# A minibinder against the stage 0 sporulation protein A homolog

The target is the stage 0 sporulation protein A homolog from Acetivibrio.

Target sequence: MKKVLLVNDSKFESMILKDMLVSIGYIAGIADEYDAIEKVQDMRPDYIIINRVMKEIYGDELASKIKARFPEIKCILSSCDSISIDDYKNSGIDAVIRTPVDQYRLKAVLKNVEYLKNDIRK

Starting minibinder: QLLEFSDSEYRIIHRIFRLFDIQFEKLEKKGLSAEELVEKLKRFFKKFIRIELSSITSEESKEKVYSFVSKTVTAVFKQILEEAKNQ

Structure prediction before any mutation:
Amino acid sequence: MKKVLLVNDSKFESMILKDMLVSIGYIAGIADEYDAIEKVQDMRPDYIIINRVMKEIYGDELASKIKARFPEIKCILSSCDSISIDDYKNSGIDAVIRTPVDQYRLKAVLKNVEYLKNDIRK
Amino acid sequence: QLLEFSDSEYRIIHRIFRLFDIQFEKLEKKGLSAEELVEKLKRFFKKFIRIELSSITSEESKEKVYSFVSKTVTAVFKQILEEAKNQ
């Protein structure tokens, strides 16, 4: 079963996304910008869904730091704004998702990231 | 099947969830039981949701946004109660 770490400074938004991830068959953990790296080491997630705007650090900046240490982890950047993956090419962001999101769109994004990365690693 | 939201619907839903996040943080500081916390959040939702949806003129849009938000916050309330049982 694939594992997702949610990184967000909003507890309410984290609980929303966790409920959706569990309902579509994922193991979900919750972190904030302060404990994200520690929880990556402990959980060894396959994916991180990281919110772009957080109090202490932007999500793409933190994702870059995580990818430098754990290059196998697939990073999804979430935002309430409409954002383009092209703006985050150099940050190690593998996909973007606009929130709020329903469970079907969330599942589709995760499946797309899984297939594209596997093909590239040939 | 897939819910689609306009830009204005995204903004209204985001505002609702942000207001919930603020209210949730305030109530957590009071040291309430999980049941008391959920009860107060439910009262907040009932009072607040009508105000936030009042700017939506389309009844179809209003029903879609209400249905999504209601299901979503109910799932969070259930999570709060379940986590309290697991300590």

However plausible they look, all structures and binding effects here are computed, not measured.

## Contacts along the binder's first and third helices

The first candidate is L3I+Y10F. Binder L3, in the opening loop, makes a backbone hydrogen bond to target D102, and Y10, in helix 1, lies against target R98, T99 and P100. Computed binding is essentially unchanged, so the starting design remains the running best. I3 keeps the bond and adds packing on D102, while F10 covers the same three residues, suggesting that the tyrosine hydroxyl contributes little.

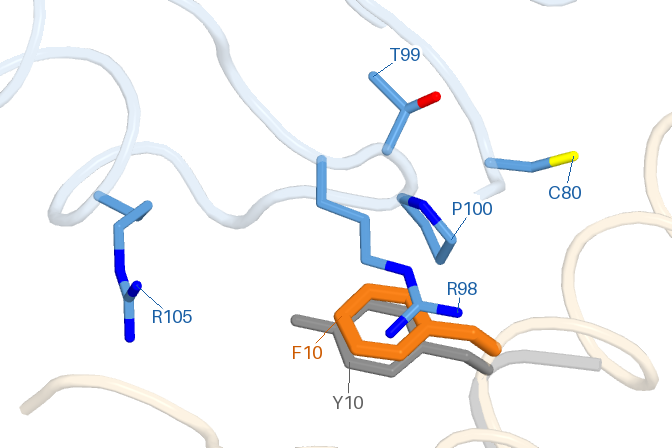
Y10F near target R98, T99 and P100, with the old side chain gray, the new one orange and target residues blue. Each close-up shows one of several predicted models, with close polar atoms joined by dashes; the description keeps to bonds found in a majority of the models.

Y10F+F20W+Q79R+I80E repeats that replacement and alters F20, which touches target F12, along with Q79 and I80 in helix 3. Both of these rest on target M15, and Q79 also hydrogen-bonds to its backbone. The candidate ranks lower. F10 and W20 keep their partners, but R79 leaves M15 for target V22 and a salt bridge with D19. The lost hydrogen bond, or the charge of E80 against a hydrophobic methionine, may outweigh the new ion pair.

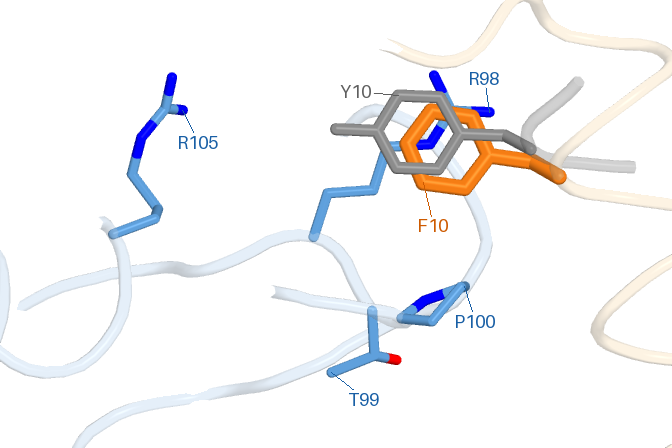
Y10F beside target R98, T99 and P100.

Next comes L2N+Y10R+E28Q+F44L. Besides Y10, it changes L2, which leans on target Y104; E28, which forms a salt bridge with target K11; and F44, in helix 2, which has no lasting target contact. Computed binding holds level. N2 stays on Y104, Q28 lets go of K11, and R10 hydrogen-bonds to the backbone of target P100 while approaching the like charge of R98. Gains and losses may cancel.

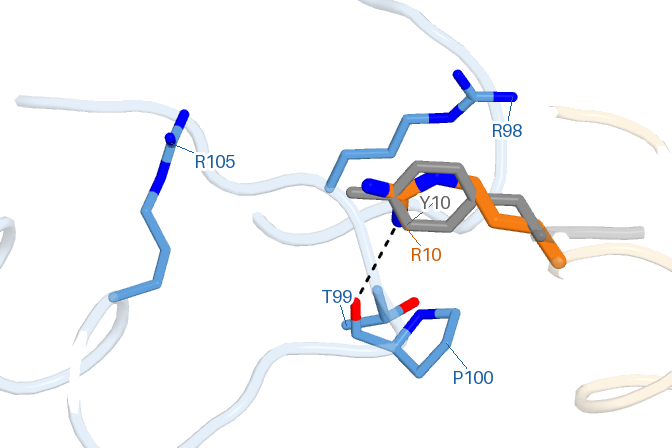
Y10R with target R98, T99 and P100.

E28M+T72D+A75G+V76T changes the partner of target K11 and three helix 3 residues: T72 on target I16, A75 on D19, and V76 on F12, M15 and I16. Computed binding goes down. M28 loses K11, G75 scarcely reaches D19, T76 loses I16, and D72 sets a charge against that isoleucine. Polar groups probably suit this hydrophobic patch poorly, though no single replacement can be blamed.

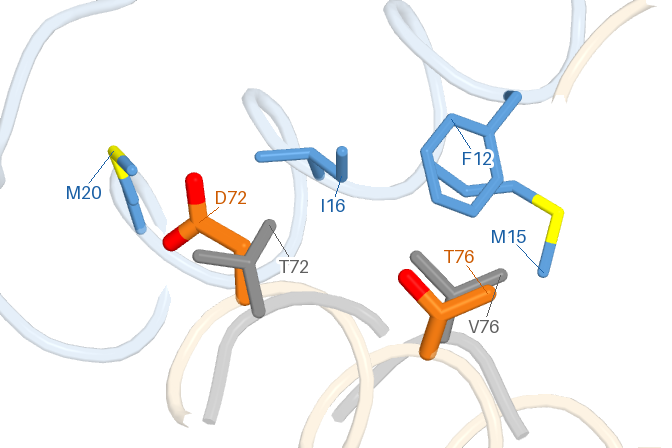
V76T and T72D facing target F12, M15, I16 and M20.

In L2V+F68I+V73F+A75Y, the outgoing L2, V73 and A75 touch target Y104, F12 and D19 respectively, and F68 spans target M20, P100, V101 and D102. This combination ranks lower. Y75 gains a hydrogen bond to D19 and F73 stays on F12, but V2 leaves Y104 and I68 has no stable target contact. Losing the broad phenyl ring is a likely cost, as is the disappearance of binder Q79's bond to target M15.

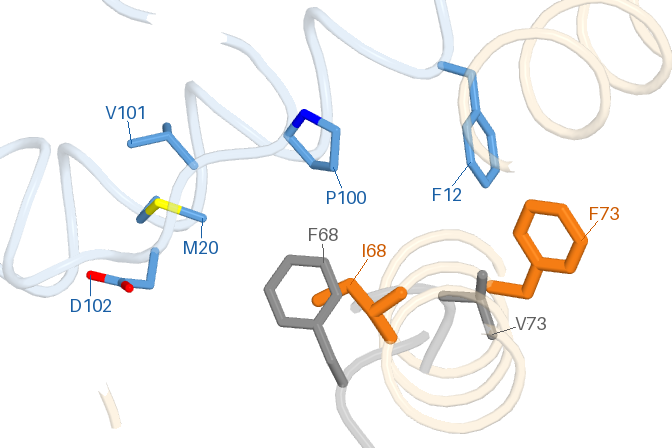
F68I and V73F with target F12, M20, P100, V101 and D102.

D7G+V76A shortens two side chains: D7, which pairs with target R98, and V76, which sits among target F12, M15 and I16. Computed binding goes down. The salt bridge is gone, and A76 reaches F12 and M15 but not I16. Either loss could be responsible.

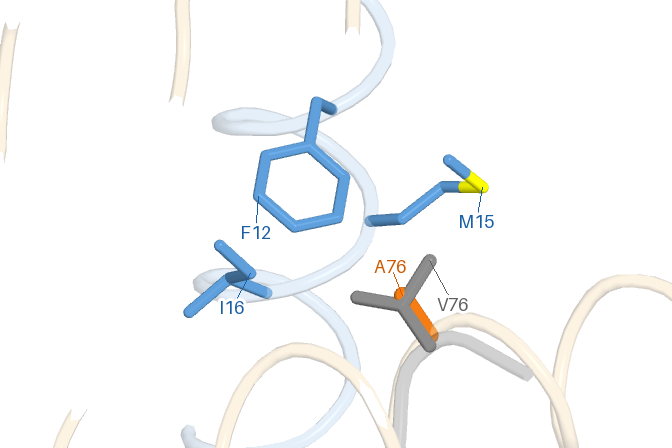
V76A against target F12, M15 and I16.

## Binder position 10 and the target's R98–P100 segment

Y10R now comes alone, replacing the ring that lies on target R98, T99 and P100. Computed binding goes up, and this candidate becomes the running best. R10 packs against R98 and P100 and hydrogen-bonds to the backbone of T99 and P100, while binder F5 also settles on P100. Arginine offers several donors to backbone carbonyls, which apparently outweighs repulsion from R98. The other replacements in L2N+Y10R+E28Q+F44L may have masked this benefit.

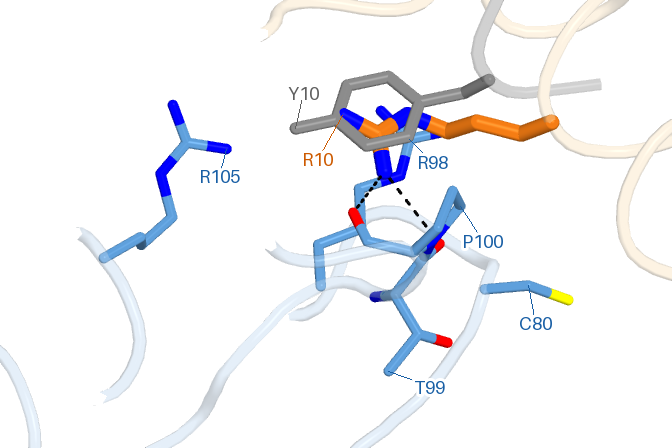
Y10R near target C80, R98, T99 and P100.

## Around the target's F12 and M15

V76R puts a long, charged side chain where valine meets target F12, M15 and I16. It ranks lower than the running best. R76 retains only F12 and M15. Binder F24 and E28 also lose their contacts with target K11, and Q79 loses its hydrogen bond to M15. Arginine seems hard to fit into this hydrophobic site without disturbing its neighbours.

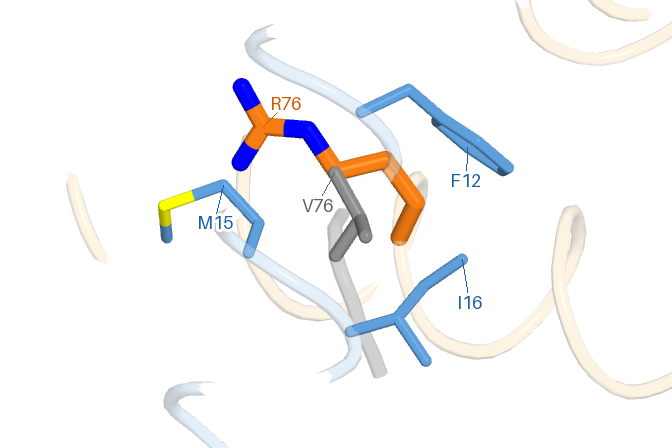
V76R among target F12, M15 and I16.

F24Y adds a hydroxyl to the helix 1 ring, which in the running best touches target K11 and F12. Computed binding goes down. Y24 keeps K11 but trades F12 for M15. The hydroxyl finds no hydrogen-bond partner on the target, so it may shift the ring without compensation.

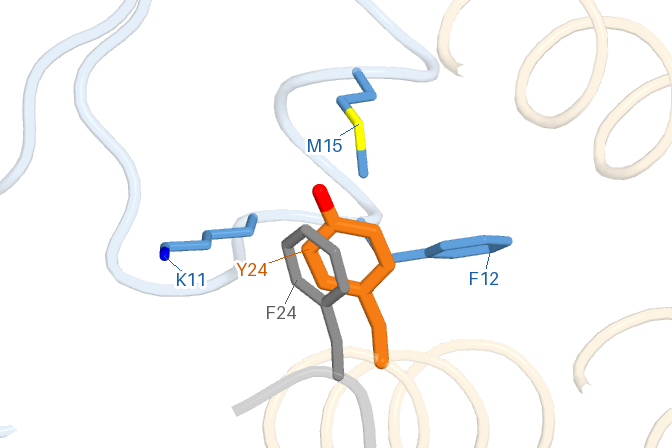
F24Y beside target K11, F12 and M15.

L3V+V76A trims L3, whose backbone bonds to target D102, and again removes the valine from target F12, M15 and I16. The pair ranks higher and is carried forward as the running best. V3 keeps the bond and A76 again misses I16, but binder F68 gains target M20 and V101, and A75 gains D19. A smaller residue at 76 might let helix 3 settle closer. However, V76A ranked lower with D7G before R10 was present, so the gain may depend on context or on V3.

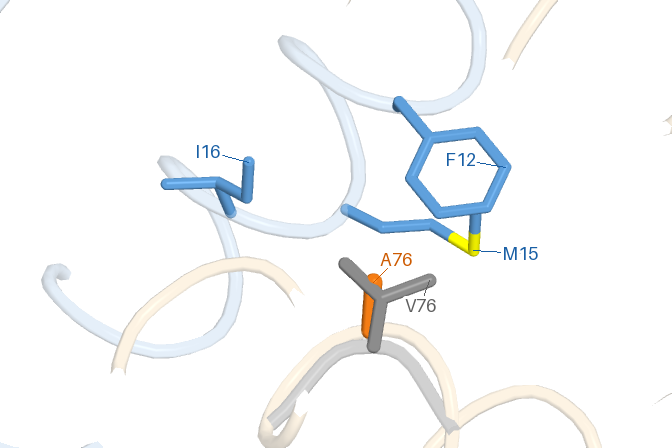
V76A with target F12, M15 and I16.

Q79N removes one methylene from the glutamine that rests on target M15 and bonds to its backbone. Computed binding goes down. N79 still touches M15, but the hydrogen bond is missing, probably because the shorter side chain cannot deliver its amide far enough.

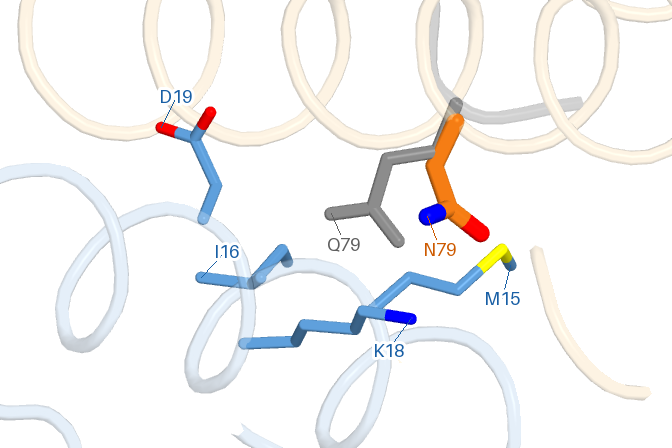
Q79N near target M15, I16, K18 and D19.

With F5L+A76W, the residues replaced are the loop phenylalanine on target P100 and the alanine on target F12 and M15. The candidate ranks far lower. L5 only grazes P100, and W76 reaches no new partner despite its size. Binder V3 loses its bond to target D102, and F68 loses M20. The indole may wedge the surfaces apart, although the weaker contact with P100 could also contribute.

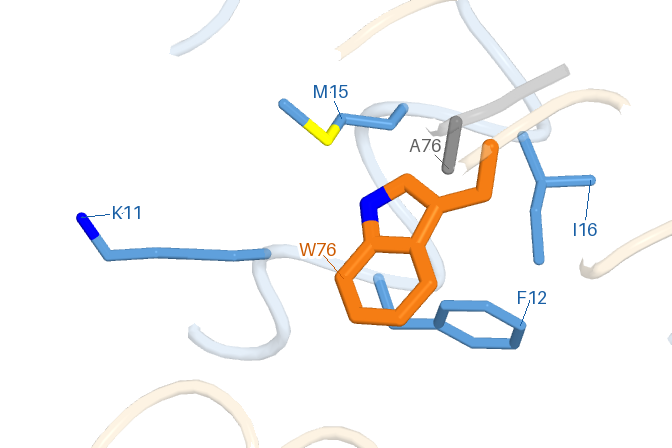
A76W facing target K11, F12, M15 and I16.

## The target helix from K11 to D19

D7G+F17Y+K64A+A75V involves D7, paired with target R98; F17, on target I16; K64, with no persistent target contact; and A75, on target D19. Computed binding goes up, making this the new running best. Y17 and V75 keep the same partners and A64 stays clear of the target. The R98 salt bridge disappears, as do binder contacts with target M20, D102 and R105. The contacts do not explain the gain, and no replacement can claim it alone, but the D7 salt bridge is dispensable in this setting.

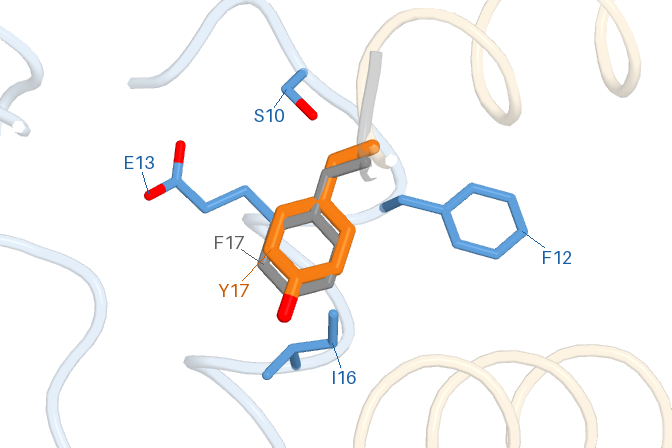
F17Y near target S10, F12, E13 and I16.

F20Y+D21T+F24L+T72V alters F20 on target F12, F24 on K11 and F12, and T72 on I16. It also replaces D21, which hydrogen-bonds to target S10 and the backbone of K11 and F12. Computed binding goes down sharply. T21 preserves those bonds, Y20 stays on F12 and V72 gains it, but L24 and binder F77 both lose F12. Binder R18 also loses a salt bridge with target D9. Thinner aromatic packing may matter, and a neutral threonine may cap the start of the target helix less well than aspartate.

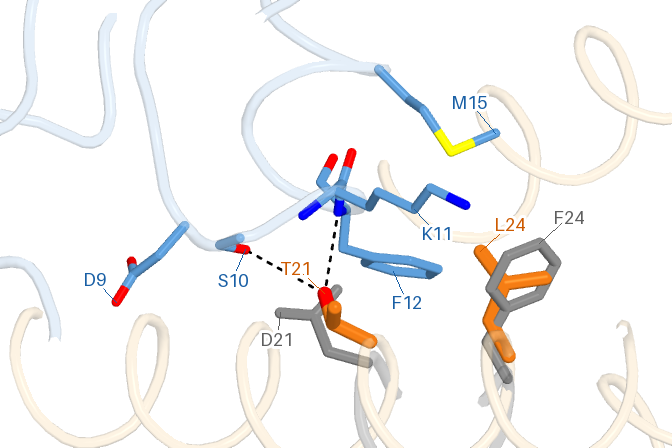
D21T and F24L with target D9, S10, K11, F12 and M15.

F20L+E28S+A76T+F77H changes three residues touching target F12, namely F20, A76 and F77, together with E28, the partner of target K11. A76 also meets target M15. The result ranks much lower. L20 stays on F12 and T76 adds I16, but S28 and H77 lose steady contact with the target, and binder V73 comes off F12. The likely cost is a looser hydrophobic enclosure around F12, compounded by the missing salt bridge.

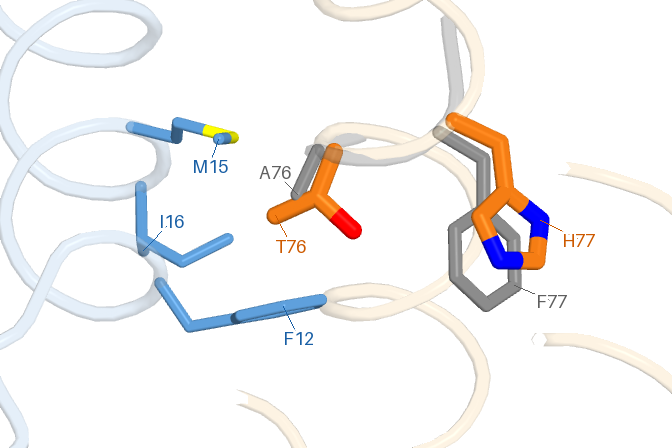
A76T and F77H near target F12, M15 and I16.

V73I lengthens another side chain that rests on target F12. The ranking hardly moves, and valine stays. I73 touches only F12, so the extra carbon appears to be accommodated without adding anything useful.

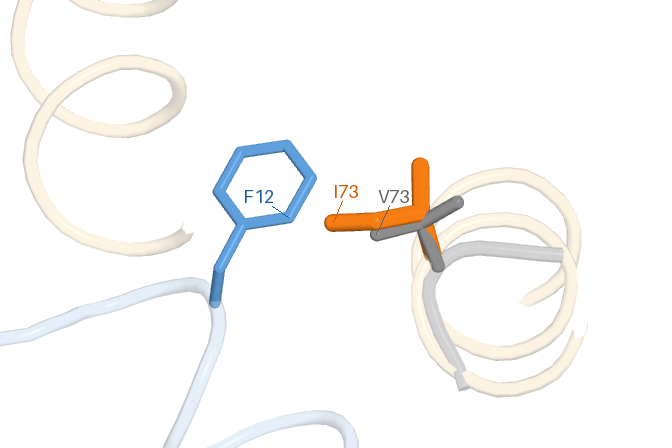
V73I beside target F12.

F24Y+T72M revisits the ring on target K11 and F12 and replaces the threonine on target I16. Computed binding goes down. M72 keeps I16 and extends to M20, while Y24 touches only K11. The ring leaves F12 just as it does with F24Y alone, which makes tyrosine the likelier cause and leaves the value of methionine unsettled.

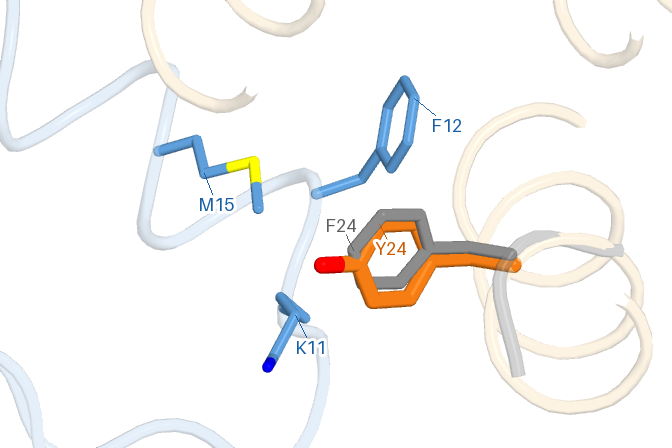
F24Y with target K11, F12 and M15.

## The target's C80 and P100

R10N+H14Y+F68I+F77L replaces R10, by now bonded to the backbone of target R98, T99 and P100, as well as H14 on target C80, F68 on P100 and F77 on F12. This candidate ranks far below the running best. N10 bonds to the backbone of C80 and T99, and Y14 bonds to target E13 and T99. However, I68 hardly meets P100, L77 leaves F12, and binder R18 loses target D9. The new bonds apparently cannot make up for the arginine's reach and the two lost phenyl rings.

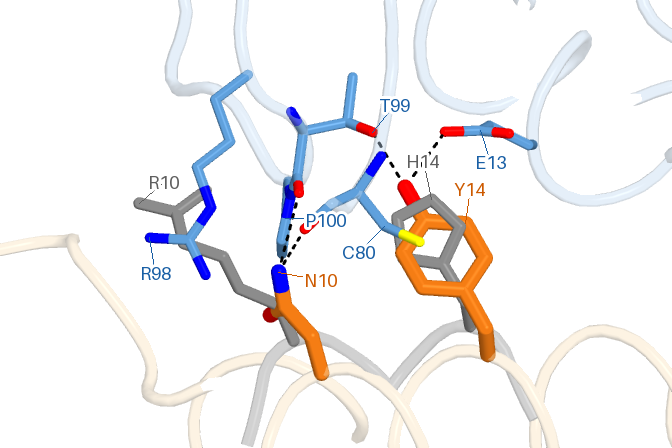
R10N and H14Y among target E13, C80, R98, T99 and P100.

## What the target asks of a binder

The overall best design carries L3V+D7G+Y10R+F17Y+K64A+A75V+V76A. It ranks far higher than the starting design, and its interface is predicted with confidence.

Final sequence: QLVEFSGSERRIIHRIYRLFDIQFEKLEKKGLSAEELVEKLKRFFKKFIRIELSSITSEESKEAVYSFVSKTVTVAFKQILEEAKNQ

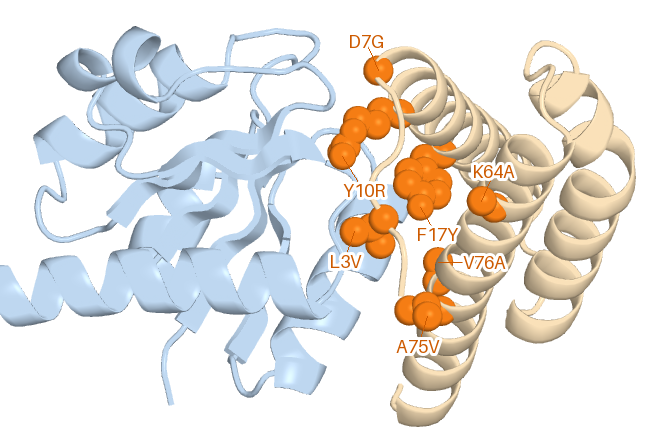
The whole final complex, with the target pale blue, the binder pale orange and the side chains that differ from the start as orange spheres.

The predictions favor a hydrophobic enclosure around target F12, built from binder F20, F24, V73, A76 and F77, with I80 on target M15 and Y17 and T72 on target I16. Position 24 does best as phenylalanine, position 73 accepts valine or isoleucine, and position 76 appears to need a small nonpolar side chain. At target P100, the favored design keeps binder F5, I13 and F68, with H14 on target C80.

Among polar contacts, the clearest predicted preferences are arginine at binder position 10, reaching the target's R98–P100 backbone, and glutamine at 79, long enough to bond to the backbone of target M15. Binder D21 at target S10–F12 and the salt bridges from binder R18 to target D9 and binder E28 to target K11 also seem worth keeping, though none is tested alone.

The predictions disfavor tyrosine at binder position 24, asparagine at 79, and bulk or charge at 76. With less certainty, since these replacements come in groups, they also disfavor giving up the phenyl rings at 5, 68 and 77 or placing acidic side chains against target M15 and I16.